Substitutions in an antibody Fv against a Lachnospiraceae acyltransferase

The target was an acyltransferase from Lachnospiraceae, possibly a single domain of it: MENAAYISPKCFFGSNKMHFGKGTFINYASFFDGSADIWIGGNCNIGMDCRFITGTHLIEDPSRRAGRYIAEPINIGNGCWIGAGVTILPGVTIGDGTVIGAGAVVTSNCENNSIYAGVPAKLIRRID

The starting design was an antibody Fv: VH: QVQLQHSGGGLEQPGGSLRISCAASGFTEDFLGSSWVRQAPGKGLQWVSTIKAILDLTHYADSVRGRFTVSRDTSKNMVYLQMNSLRVEDTALYYCVKRNGDKQFWGQGTLVTVSS VL: DIQMTQSPATLSVSPGETVTLSCRASQSVMNFLAWYRHKAGQAPMILVSGGSTRASGAPARFSGSGYGTEFTLTITSLQSEDFAVYYCLQYMGESLTFGQGTKVEVK

Predicted complex (target, then binder):
């Protein structure tokens, strides 16, 4: 039997561009920006109060630093564990089986089967 | 129609420096990232560096890290590659690649030759 | 870095044939794999991204498949412009890696 994704209350979905694999659990109050697609694989655990940000601005003139609007998708592999309060920036890919420590800000792609943490998130160690 | 115009390039000695650049025109959507890809004579394609629109984050191939710096000027839609401490193995045709969504745009390339 | 190995190194075929090119990753790249055609004297052209999504502007005769470590590019009914070198590229990590290329040549 297939298990559908389970979504806890108080999550915000900015569009219909959210793609969650079966067996994935999303905890309370996570925010999913609708500017571009968000892909989360199967059997993931997403902690409470996470932010998946797909929209941003170009850094432009000093008179208004938030310039022209751009968007990039987020891609999270299968079997990932995203800690509570994690922020993921536009265009980030997180490889299969990776753990992101609570409160991290993920600004760059993360390898498979690894633990990342911190602001900005850095590789802590690889796991089997 | 998007066009990427290369400039810079040429001949340099080992240990020297060059700056190459790439200007975009004819685009209607902003680019999400710019990359440099090179091809040495008789060899395949090799990724060199990327600058992302997101926070101007930069990434480099191990072979150039610490020697090359990628940067951009958004107001002029320019991307640059500053190449320092050049080596003979840096000899290649350097392509500028820009993307928006699933579209990619490639320049014609600029030749960098490093020889003594 | 993730190594990408292409096979065969060279493929000699006639126009109109259907061919399958292979690309193997040293570790999973999920579906973050692209295919390029590179003709001499021209810039490379992206054919497939996301493992199986045909790129905008790429001819319909190109199709990709695969996930994880094993990927293929199928070219149905080869045209004259398809005699070229083909590269796969992994873009899952911060360091991008091309395969060494497969040369598709006439006969």
């Amino acid at each position: 039997m297939e298990n559908a994704a389970y979504i806890s209350p108080k999550c915000f979905f900015g569009s219909n561009k959210m793609h969650f694999g079966k067996g994935t659990f999303i905890n309370y109050a996570s925010f999913f920006d609708g500017s571009a697609d968000i892909w989360i694989g199967g059997n993931c655990n997403i902690g409470m109060d996470c932010r998946f940000i797909t929209g941003t601005h170009l850094i432009e003139d000093p008179s208004r630093r938030a310039g022209r609007y751009i968007a990039e998708p987020i891609n999270i592999g299968n079997g990932c564990w995203i800690g509570a309060g994690v922020t993921i920036l536009p265009g980030v890919t997180i490889g299969d089986g990776t753990v992101i420590g609570a409160g991290a800000v993920v600004t760059s792609n993360c390898e498979n089967n690894s633990i990342y943490a911190g602001v900005p998130a850095k590789l802590i160690r690889r796991i089997d | 129609q998007v066009q990427l115009q290369h400039s810079g390039g040429g001949l340099e000695q080992p240990g020297g420096s060059l700056r190459i650049s790439c200007a975009a025109s004819g685009f209607t959507e902003d680019f999400l990232g710019s990359s440099w890809v090179r091809q040495a004579p008789g060899k395949g394609l090799q990724w060199v560096s990327t600058i992302k629109a997101i926070l101007d984050l930069t990434h480099y191939a191990d072979s150039v890290r610490g020697r090359f710096t990628v940067s951009r000027d958004t107001s002029k839609n320019m991307v640059y590659l500053q190449m320092n401490s050049l080596r003979v193995e840096d000899t290649a045709l350097y392509y500028c690649v820009k993307r928006n969504g699933d579209k990619q745009f490639w320049g014609q390339g600029t030749l960098v030759t490093v020889s003594s | 870095d993730i190594q990408m190995t292409q096979s065969p190194a060279t493929l000699s075929v006639s126009p109109g044939e259907t061919v399958t090119l292979s690309c193997r990753a040293s570790q999973s790249v999920m579906n973050f794999l692209a295919w390029y055609r590179h003709k001499a004297g021209q810039a490379p052209m992206i054919l497939v991204s996301g493992g199986s999504t045909r790129a905008s502007g790429a001819p319909a005769r190109f199709s990709g498949s695969g996930y994880g470590t094993e990927f293929t590019l199928t070219i149905t009914s080869l045209q004259s412009e398809d005699f070229a070198v083909y590269y796969c590229l992994q873009y899952m990590g911060e360091s991008l890696t091309f395969g060494q290329g497969t040369k598709v040549e006439v006969k």

Numbering runs sequentially along each chain. Binder residues are marked VH or VL, and unmarked residues belong to the target. All structures and changes in binding described here were computed, not measured.

The site spanned strands and loops. At the start, VH lay against L58, R68, I70, E72, P90 and T107, with salt bridges from VH D30 to R68 and from VH R99 to E72. VL covered N75, G77, T93, G95 and D96, and hydrogen-bonded to the loop residues S108, N109 and N112.

Step 1. VH L32F altered a CDR-H1 leucine that packed against I70 and E72. The variant was predicted to behave as a binder equivalent to the starting design, which was retained. Phenylalanine touched the same residues, suggesting that the larger ring found little extra surface to cover.

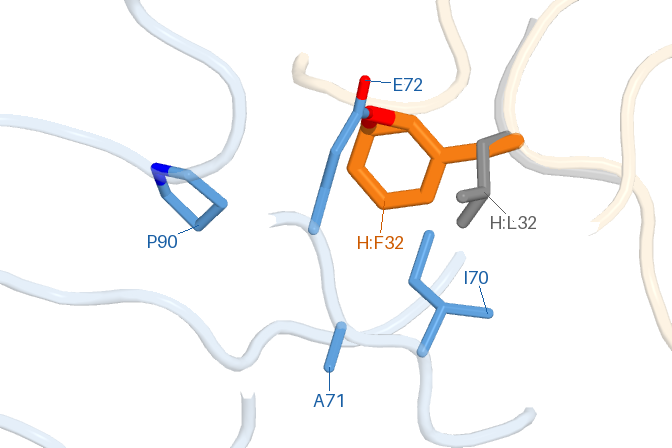
VH L32F near I70, A71, E72 and P90, with the old side chain gray, the new one orange and target residues blue. In every panel, a dashed line is a polar contact in that particular model; the discussion ignores those that don't recur across predictions.

Step 2. VH D30G and VL N31R came together. VH D30 had packed on L58 and R68 besides forming its salt bridge, while VL N31 had no steady contact. The predicted advantage in binding went to the variant, and both substitutions were carried forward. The salt bridge vanished and the new arginine had no steady partner, but the VH T28 backbone bonded to R68, and VH R72 to the I59 backbone. Glycine may have let CDR-H1 settle differently, although neither substitution was tested alone.

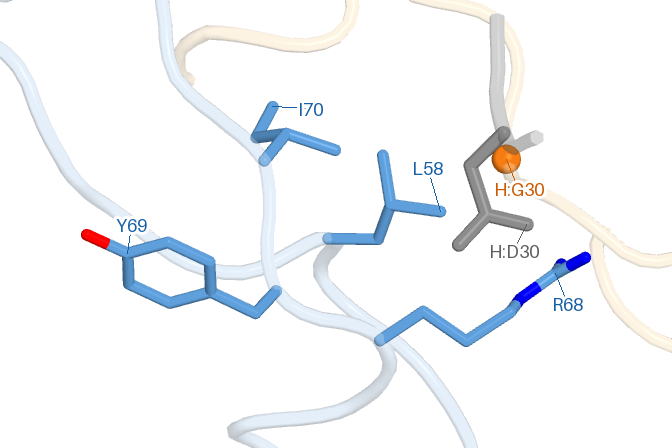
VH D30G near L58, R68, Y69 and I70.

Step 3. VH K52Y/VL E94T replaced a CDR-H2 lysine that grazed N109 and a CDR-L3 glutamate that packed against and hydrogen-bonded to S108. Binding probably deteriorated sharply, and the pair was dropped. The complex could not be modelled with confidence, so no new contacts could be read. A bulky tyrosine may have crowded the loop, or threonine may have been too short to reach it.

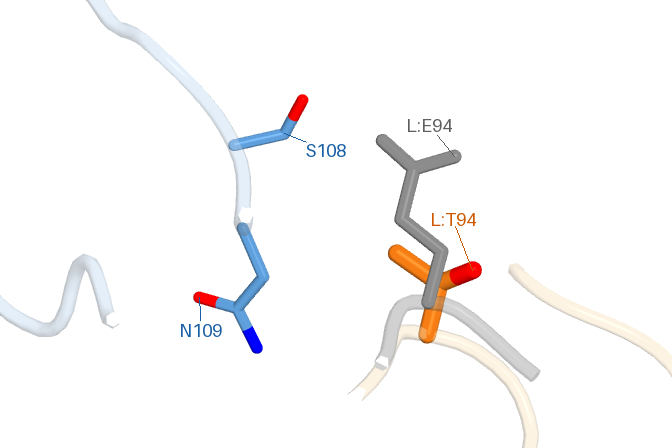
VL E94T near S108 and N109.

Step 4. VH L57I/VL M30R changed a leucine resting on T107 and a CDR-L1 methionine lying over G77 and G95. The variant likely ranked below the best design so far as a binder and was set aside. Isoleucine kept the T107 contact. Arginine bonded to the I76 backbone and packed on G77 and D96, but VL E94 lost its bond to S108. Flat, glycine-lined surface may suit methionine better than a charged group, though the isoleucine could also have contributed.

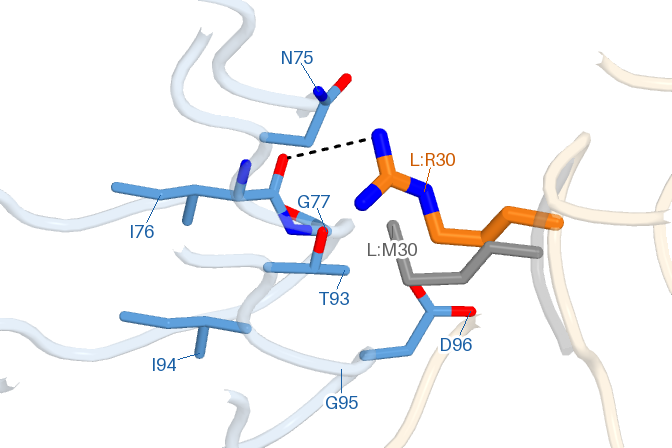
VL M30R near N75, I76, G77, T93, G95 and D96.

Step 5. VH I54M/L55Y altered CDR-H2, where the isoleucine packed on T56 and P90 and the leucine brushed I59, L89 and T107. With both in place, predicted binding fell, and neither was kept. Both new side chains reached L89, but VH L57 left T107, and the bonds from VH R72 to I59 and VL E94 to S108 disappeared. The added bulk may have displaced neighbouring contacts.

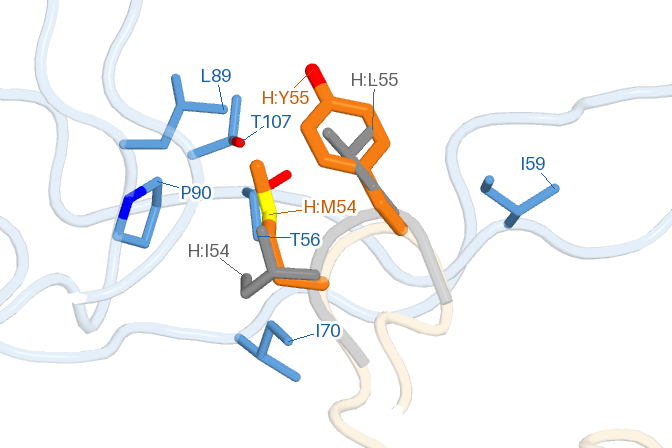
VH I54M/L55Y near T56, I59, L89, P90 and T107.

Step 6. VH G33R put a long side chain at a CDR-H1 position that had no steady contact. The variant was predicted to be an improved binder and became the best design so far. Arginine hydrogen-bonded to N109 and the G91 backbone, plausibly because it had the reach and the donors to span them. The VH G30 and VH K52 positions also gained bonds, to the backbones of Y69 and T107 respectively, and framework VH T74 met L58. Together these apparently outweighed the loss of the bonds gained in step 2 and of VH L32 packing on I70.

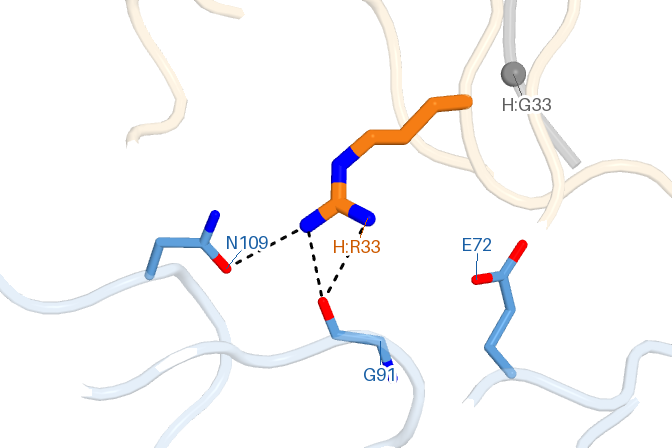
VH G33R near E72, G91 and N109.

Step 7. VH L32N/VL G93R replaced a leucine now packing on E72 and G91 and a CDR-L3 glycine that skimmed N109. Against the best design so far, predicted binding was a tie, and the pair was not adopted. Asparagine bonded to the A71 backbone, and the new arginine formed a salt bridge with E111. However, VH R33 traded N109 for E72, and VH G30 lost its bond to Y69, so gains and losses may have cancelled.

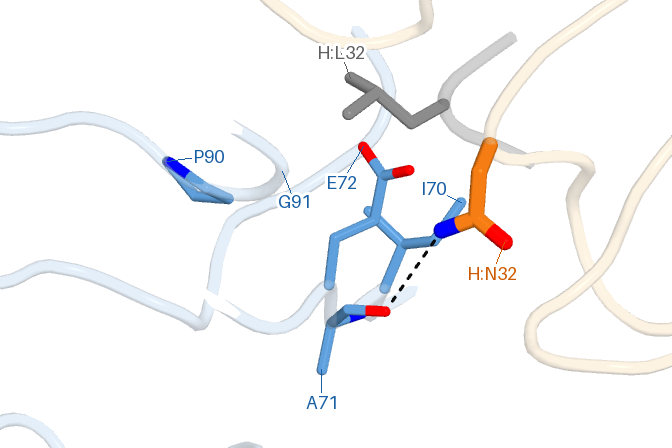
VH L32N near I70, A71, E72, P90 and G91.

Step 8. VH R33N/VL R31P removed the arginine spanning G91 and N109 and a CDR-L1 arginine that by now hydrogen-bonded to N75. Binding probably deteriorated greatly, so both arginines stayed. Neither replacement made a steady contact, and the bonds to the Y69 and T107 backbones were lost too. Asparagine was presumably too short, while proline offers no donor and restricts the backbone. Their separate effects were unresolved.

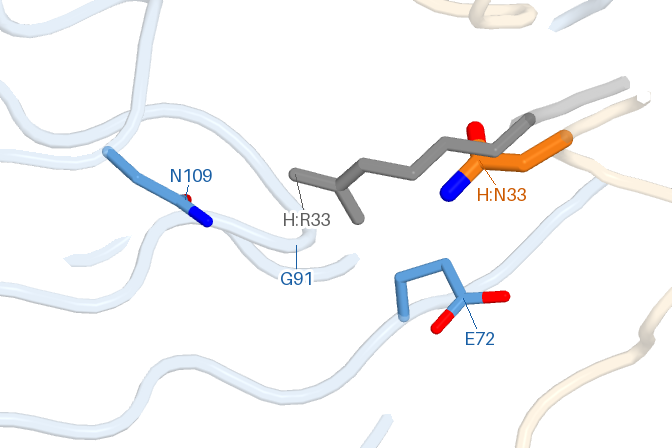
VH R33N near E72, G91 and N109.

Step 9. VH K52V/VL E94K changed the lysine bonded to the T107 backbone and the glutamate that packed on S108 and N109 and bonded to the N109 backbone. The variant likely ranked far below the best design so far and was discarded. Valine made no steady contact, the new lysine merely packed on N109, and VH R33 lost its bond there. Reversing the charge at VL 94 may have upset this polar network, alongside the loss of a donor at VH 52.

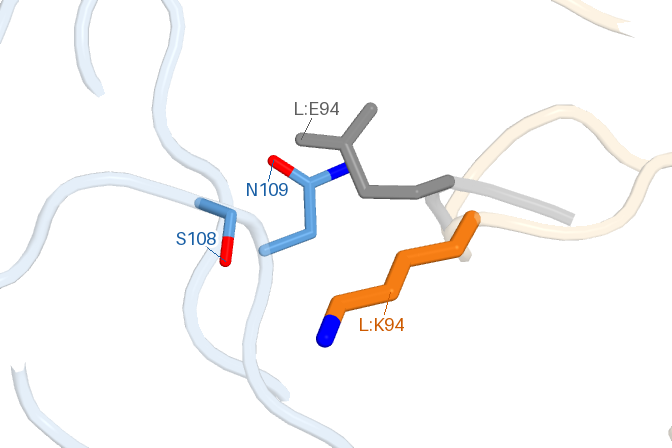
VL E94K near S108 and N109.

Step 10. VH R99K exchanged a CDR-H3 arginine that now only grazed E72. With lysine in place, predicted binding fell, so arginine remained. Lysine had no steady contact, VH R33 swung from N109 to E72, and VH G30 lost Y69. Since the charge was conserved, arginine's shape or bonding pattern may have helped hold its neighbours in position.

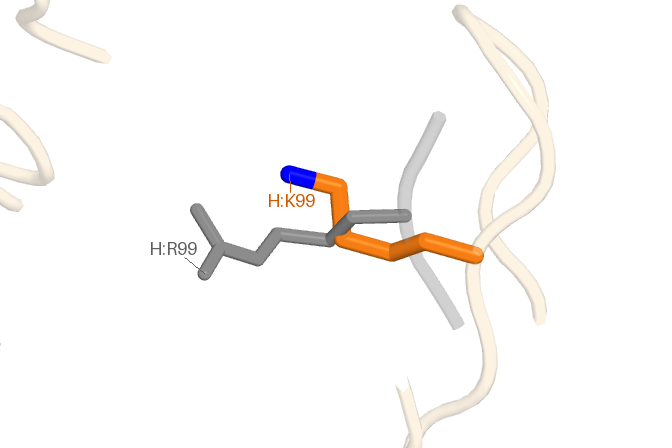
VH R99K, with no target residue close enough to be drawn.

Step 11. VH E29F replaced a CDR-H1 glutamate in faint contact with R68 and Y69. The variant behaved as a binder equivalent to the best design so far in the prediction and was not kept. Phenylalanine touched them just as faintly, suggesting that this side chain contributed little.

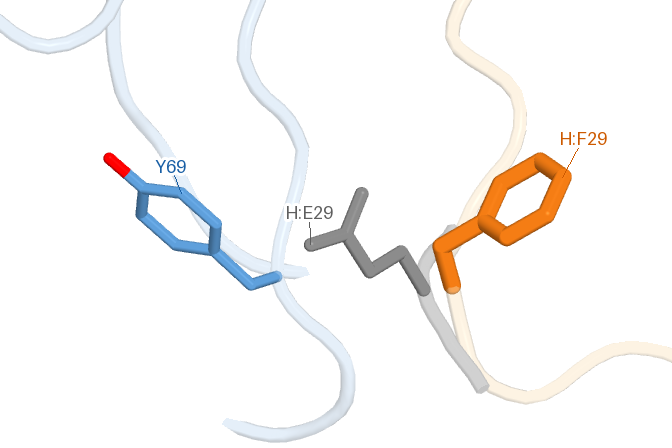
VH E29F near Y69.

Step 12. VH K52S/N100R changed the lysine bonded to the T107 backbone and a CDR-H3 asparagine that brushed A71 and E72. The computed comparison with the best design so far was a tie, and neither was carried forward. Serine had no steady contact, and arginine only grazed E72. The lysine thus seemed dispensable here, pointing tentatively to VL E94 in steps 3 and 9, although serine may simply have fitted better than tyrosine or valine.

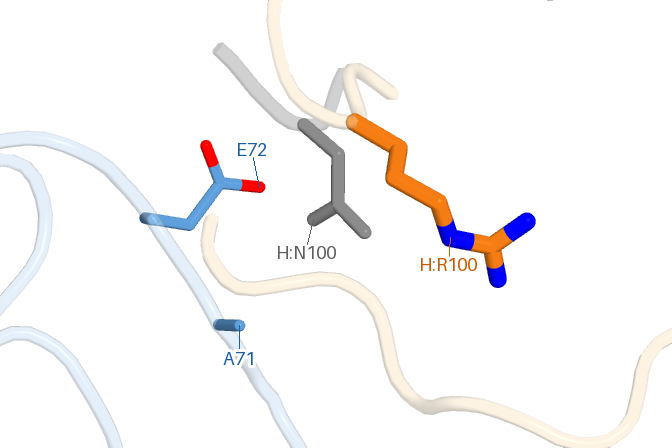
VH N100R near A71 and E72.

Step 13. VH N100G/VL G93L altered that same asparagine and the glycine skimming N109. Binding probably improved, and this became the best design so far. Leucine packed against E111, while the new glycine stayed in light contact with E72. Covering the aliphatic part of E111 may have helped, as may freeing CDR-H3, but the two were not separated.

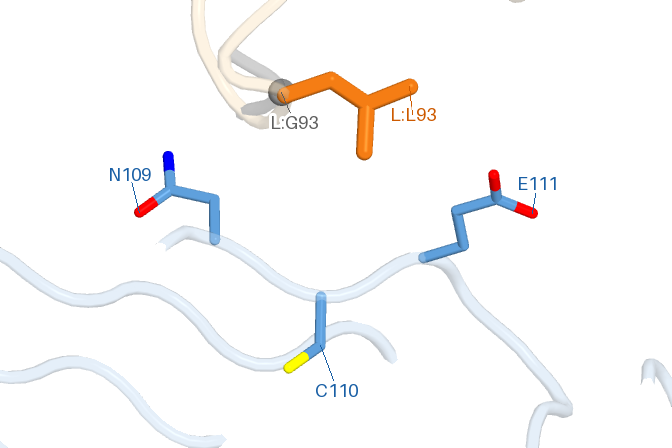
VL G93L near N109, C110 and E111.

Step 14. VL S28G removed a CDR-L1 serine that bonded to D96 and, through its backbone, to N112. The variant likely ranked alongside the best design so far, which was retained. The backbone bond survived, and the lost D96 bond was perhaps worth little because water could replace it.

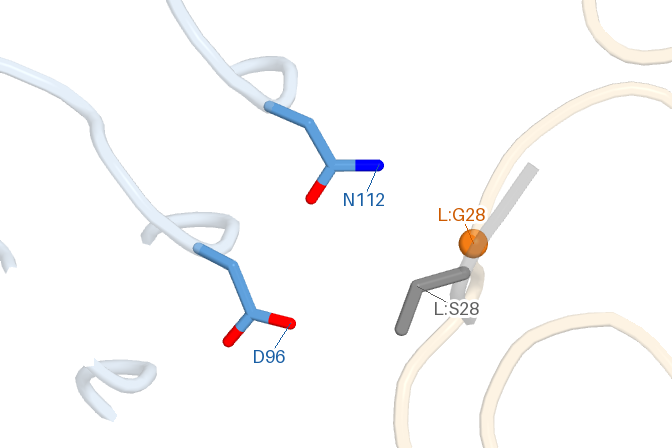
VL S28G near D96 and N112.

Step 15. VH H59K/VL E94S replaced a CDR-H2 histidine at the edge of S108 and the glutamate engaging S108 and N109. With these in place, predicted binding fell, and both were dropped. Lysine found no steady partner, serine scarcely reached N109, and VH K52 lost a bond it had been making to S108. Glutamate's length and charge again seemed useful, though it was never changed alone.

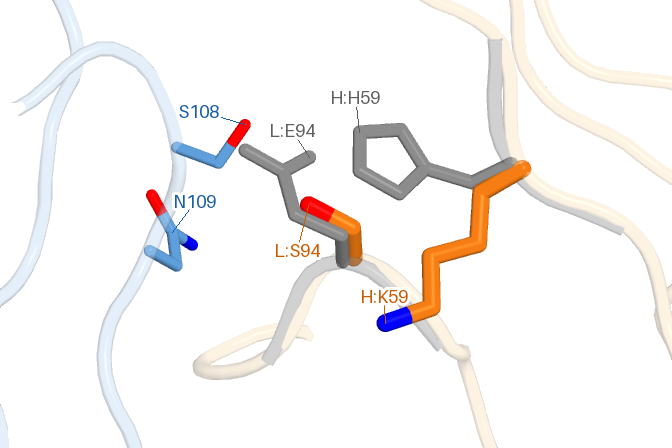
VL E94S and VH H59K near S108 and N109.

Step 16. VH R99K/VL R31Y changed the arginines that grazed E72 and bonded to N75, respectively. The variant was predicted to be a compromised binder and was not kept. Tyrosine preserved the N75 bond, but VH R33 again left N109 for E72, and VH G30 lost Y69. This echoed step 10, so VH R99K alone could account for the decline.

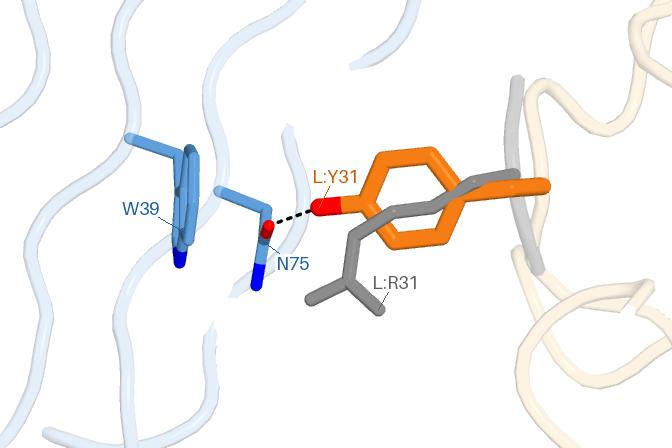
VL R31Y near W39 and N75.

Step 17. VH R33Y/VL F32S replaced the arginine spanning G91 and N109 and a CDR-L1 phenylalanine packed on N75 and T93. Predicted binding was a tie with the best design so far, which stayed. Tyrosine kept the G91 backbone bond but not the one to N109, and serine hardly touched T93. New packing by VL M30 on G95, VL R31 on W39 and VL M92 on T93 may have compensated. Reaching G91 seemed more important than carrying a charge.

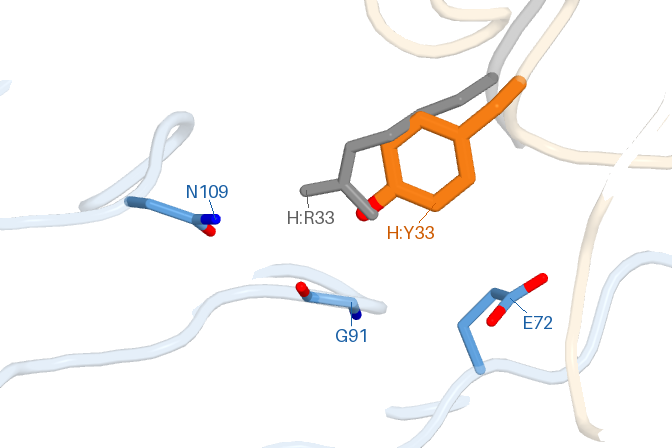
VH R33Y near E72, G91 and N109.

The best design overall came from step 13. It carried VH D30G/G33R/N100G and VL N31R/G93L, and was predicted to bind far better than the start, with a confidently modelled interface.

Its sequence was: VH: QVQLQHSGGGLEQPGGSLRISCAASGFTEGFLRSSWVRQAPGKGLQWVSTIKAILDLTHYADSVRGRFTVSRDTSKNMVYLQMNSLRVEDTALYYCVKRGGDKQFWGQGTLVTVSS VL: DIQMTQSPATLSVSPGETVTLSCRASQSVMRFLAWYRHKAGQAPMILVSGGSTRASGAPARFSGSGYGTEFTLTITSLQSEDFAVYYCLQYMLESLTFGQGTKVEVK

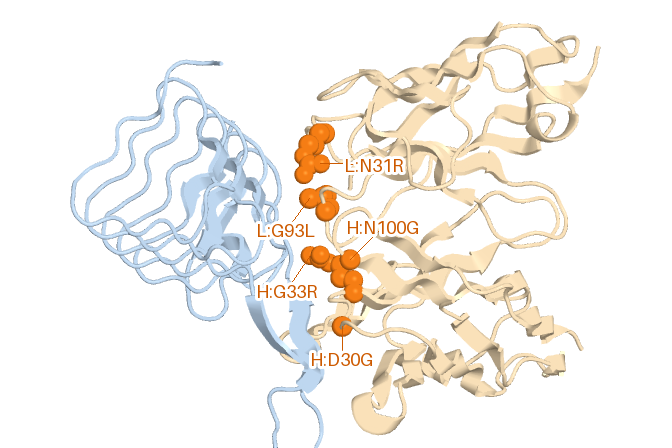
The final complex, with the target pale blue, the binder pale orange and side chains that differ from the start as orange spheres.

For this target, the predictions favored long polar side chains directed at G91 and the loop from T107 to N109, often bonding to backbone atoms. VH 33 needed a donor able to reach G91: arginine gave the one gain traced to a single substitution, and tyrosine appeared tolerable. Glutamate was favored at VL 94 against S108 and N109, and arginine at VH 99 despite its slight direct contact.

Around that centre, the favored design had glycine at VH 30 beside Y69 and at VH 100, a hydrogen-bonding side chain at VL 31 for N75, and leucine at VL 93 on E111, all introduced in pairs. Methionine at VL 30 and isoleucine at VH 54 supplied nonpolar packing, while VH 29, VH 32 and VL 28 tolerated the changes tried.

The predictions argued against lysine at VH 99 and, less conclusively because the substitutions were paired, against shortening or charge-reversing VL E94, enlarging VH 54 and 55, placing arginine at VL 30, or combining a short VH 33 with proline at VL 31.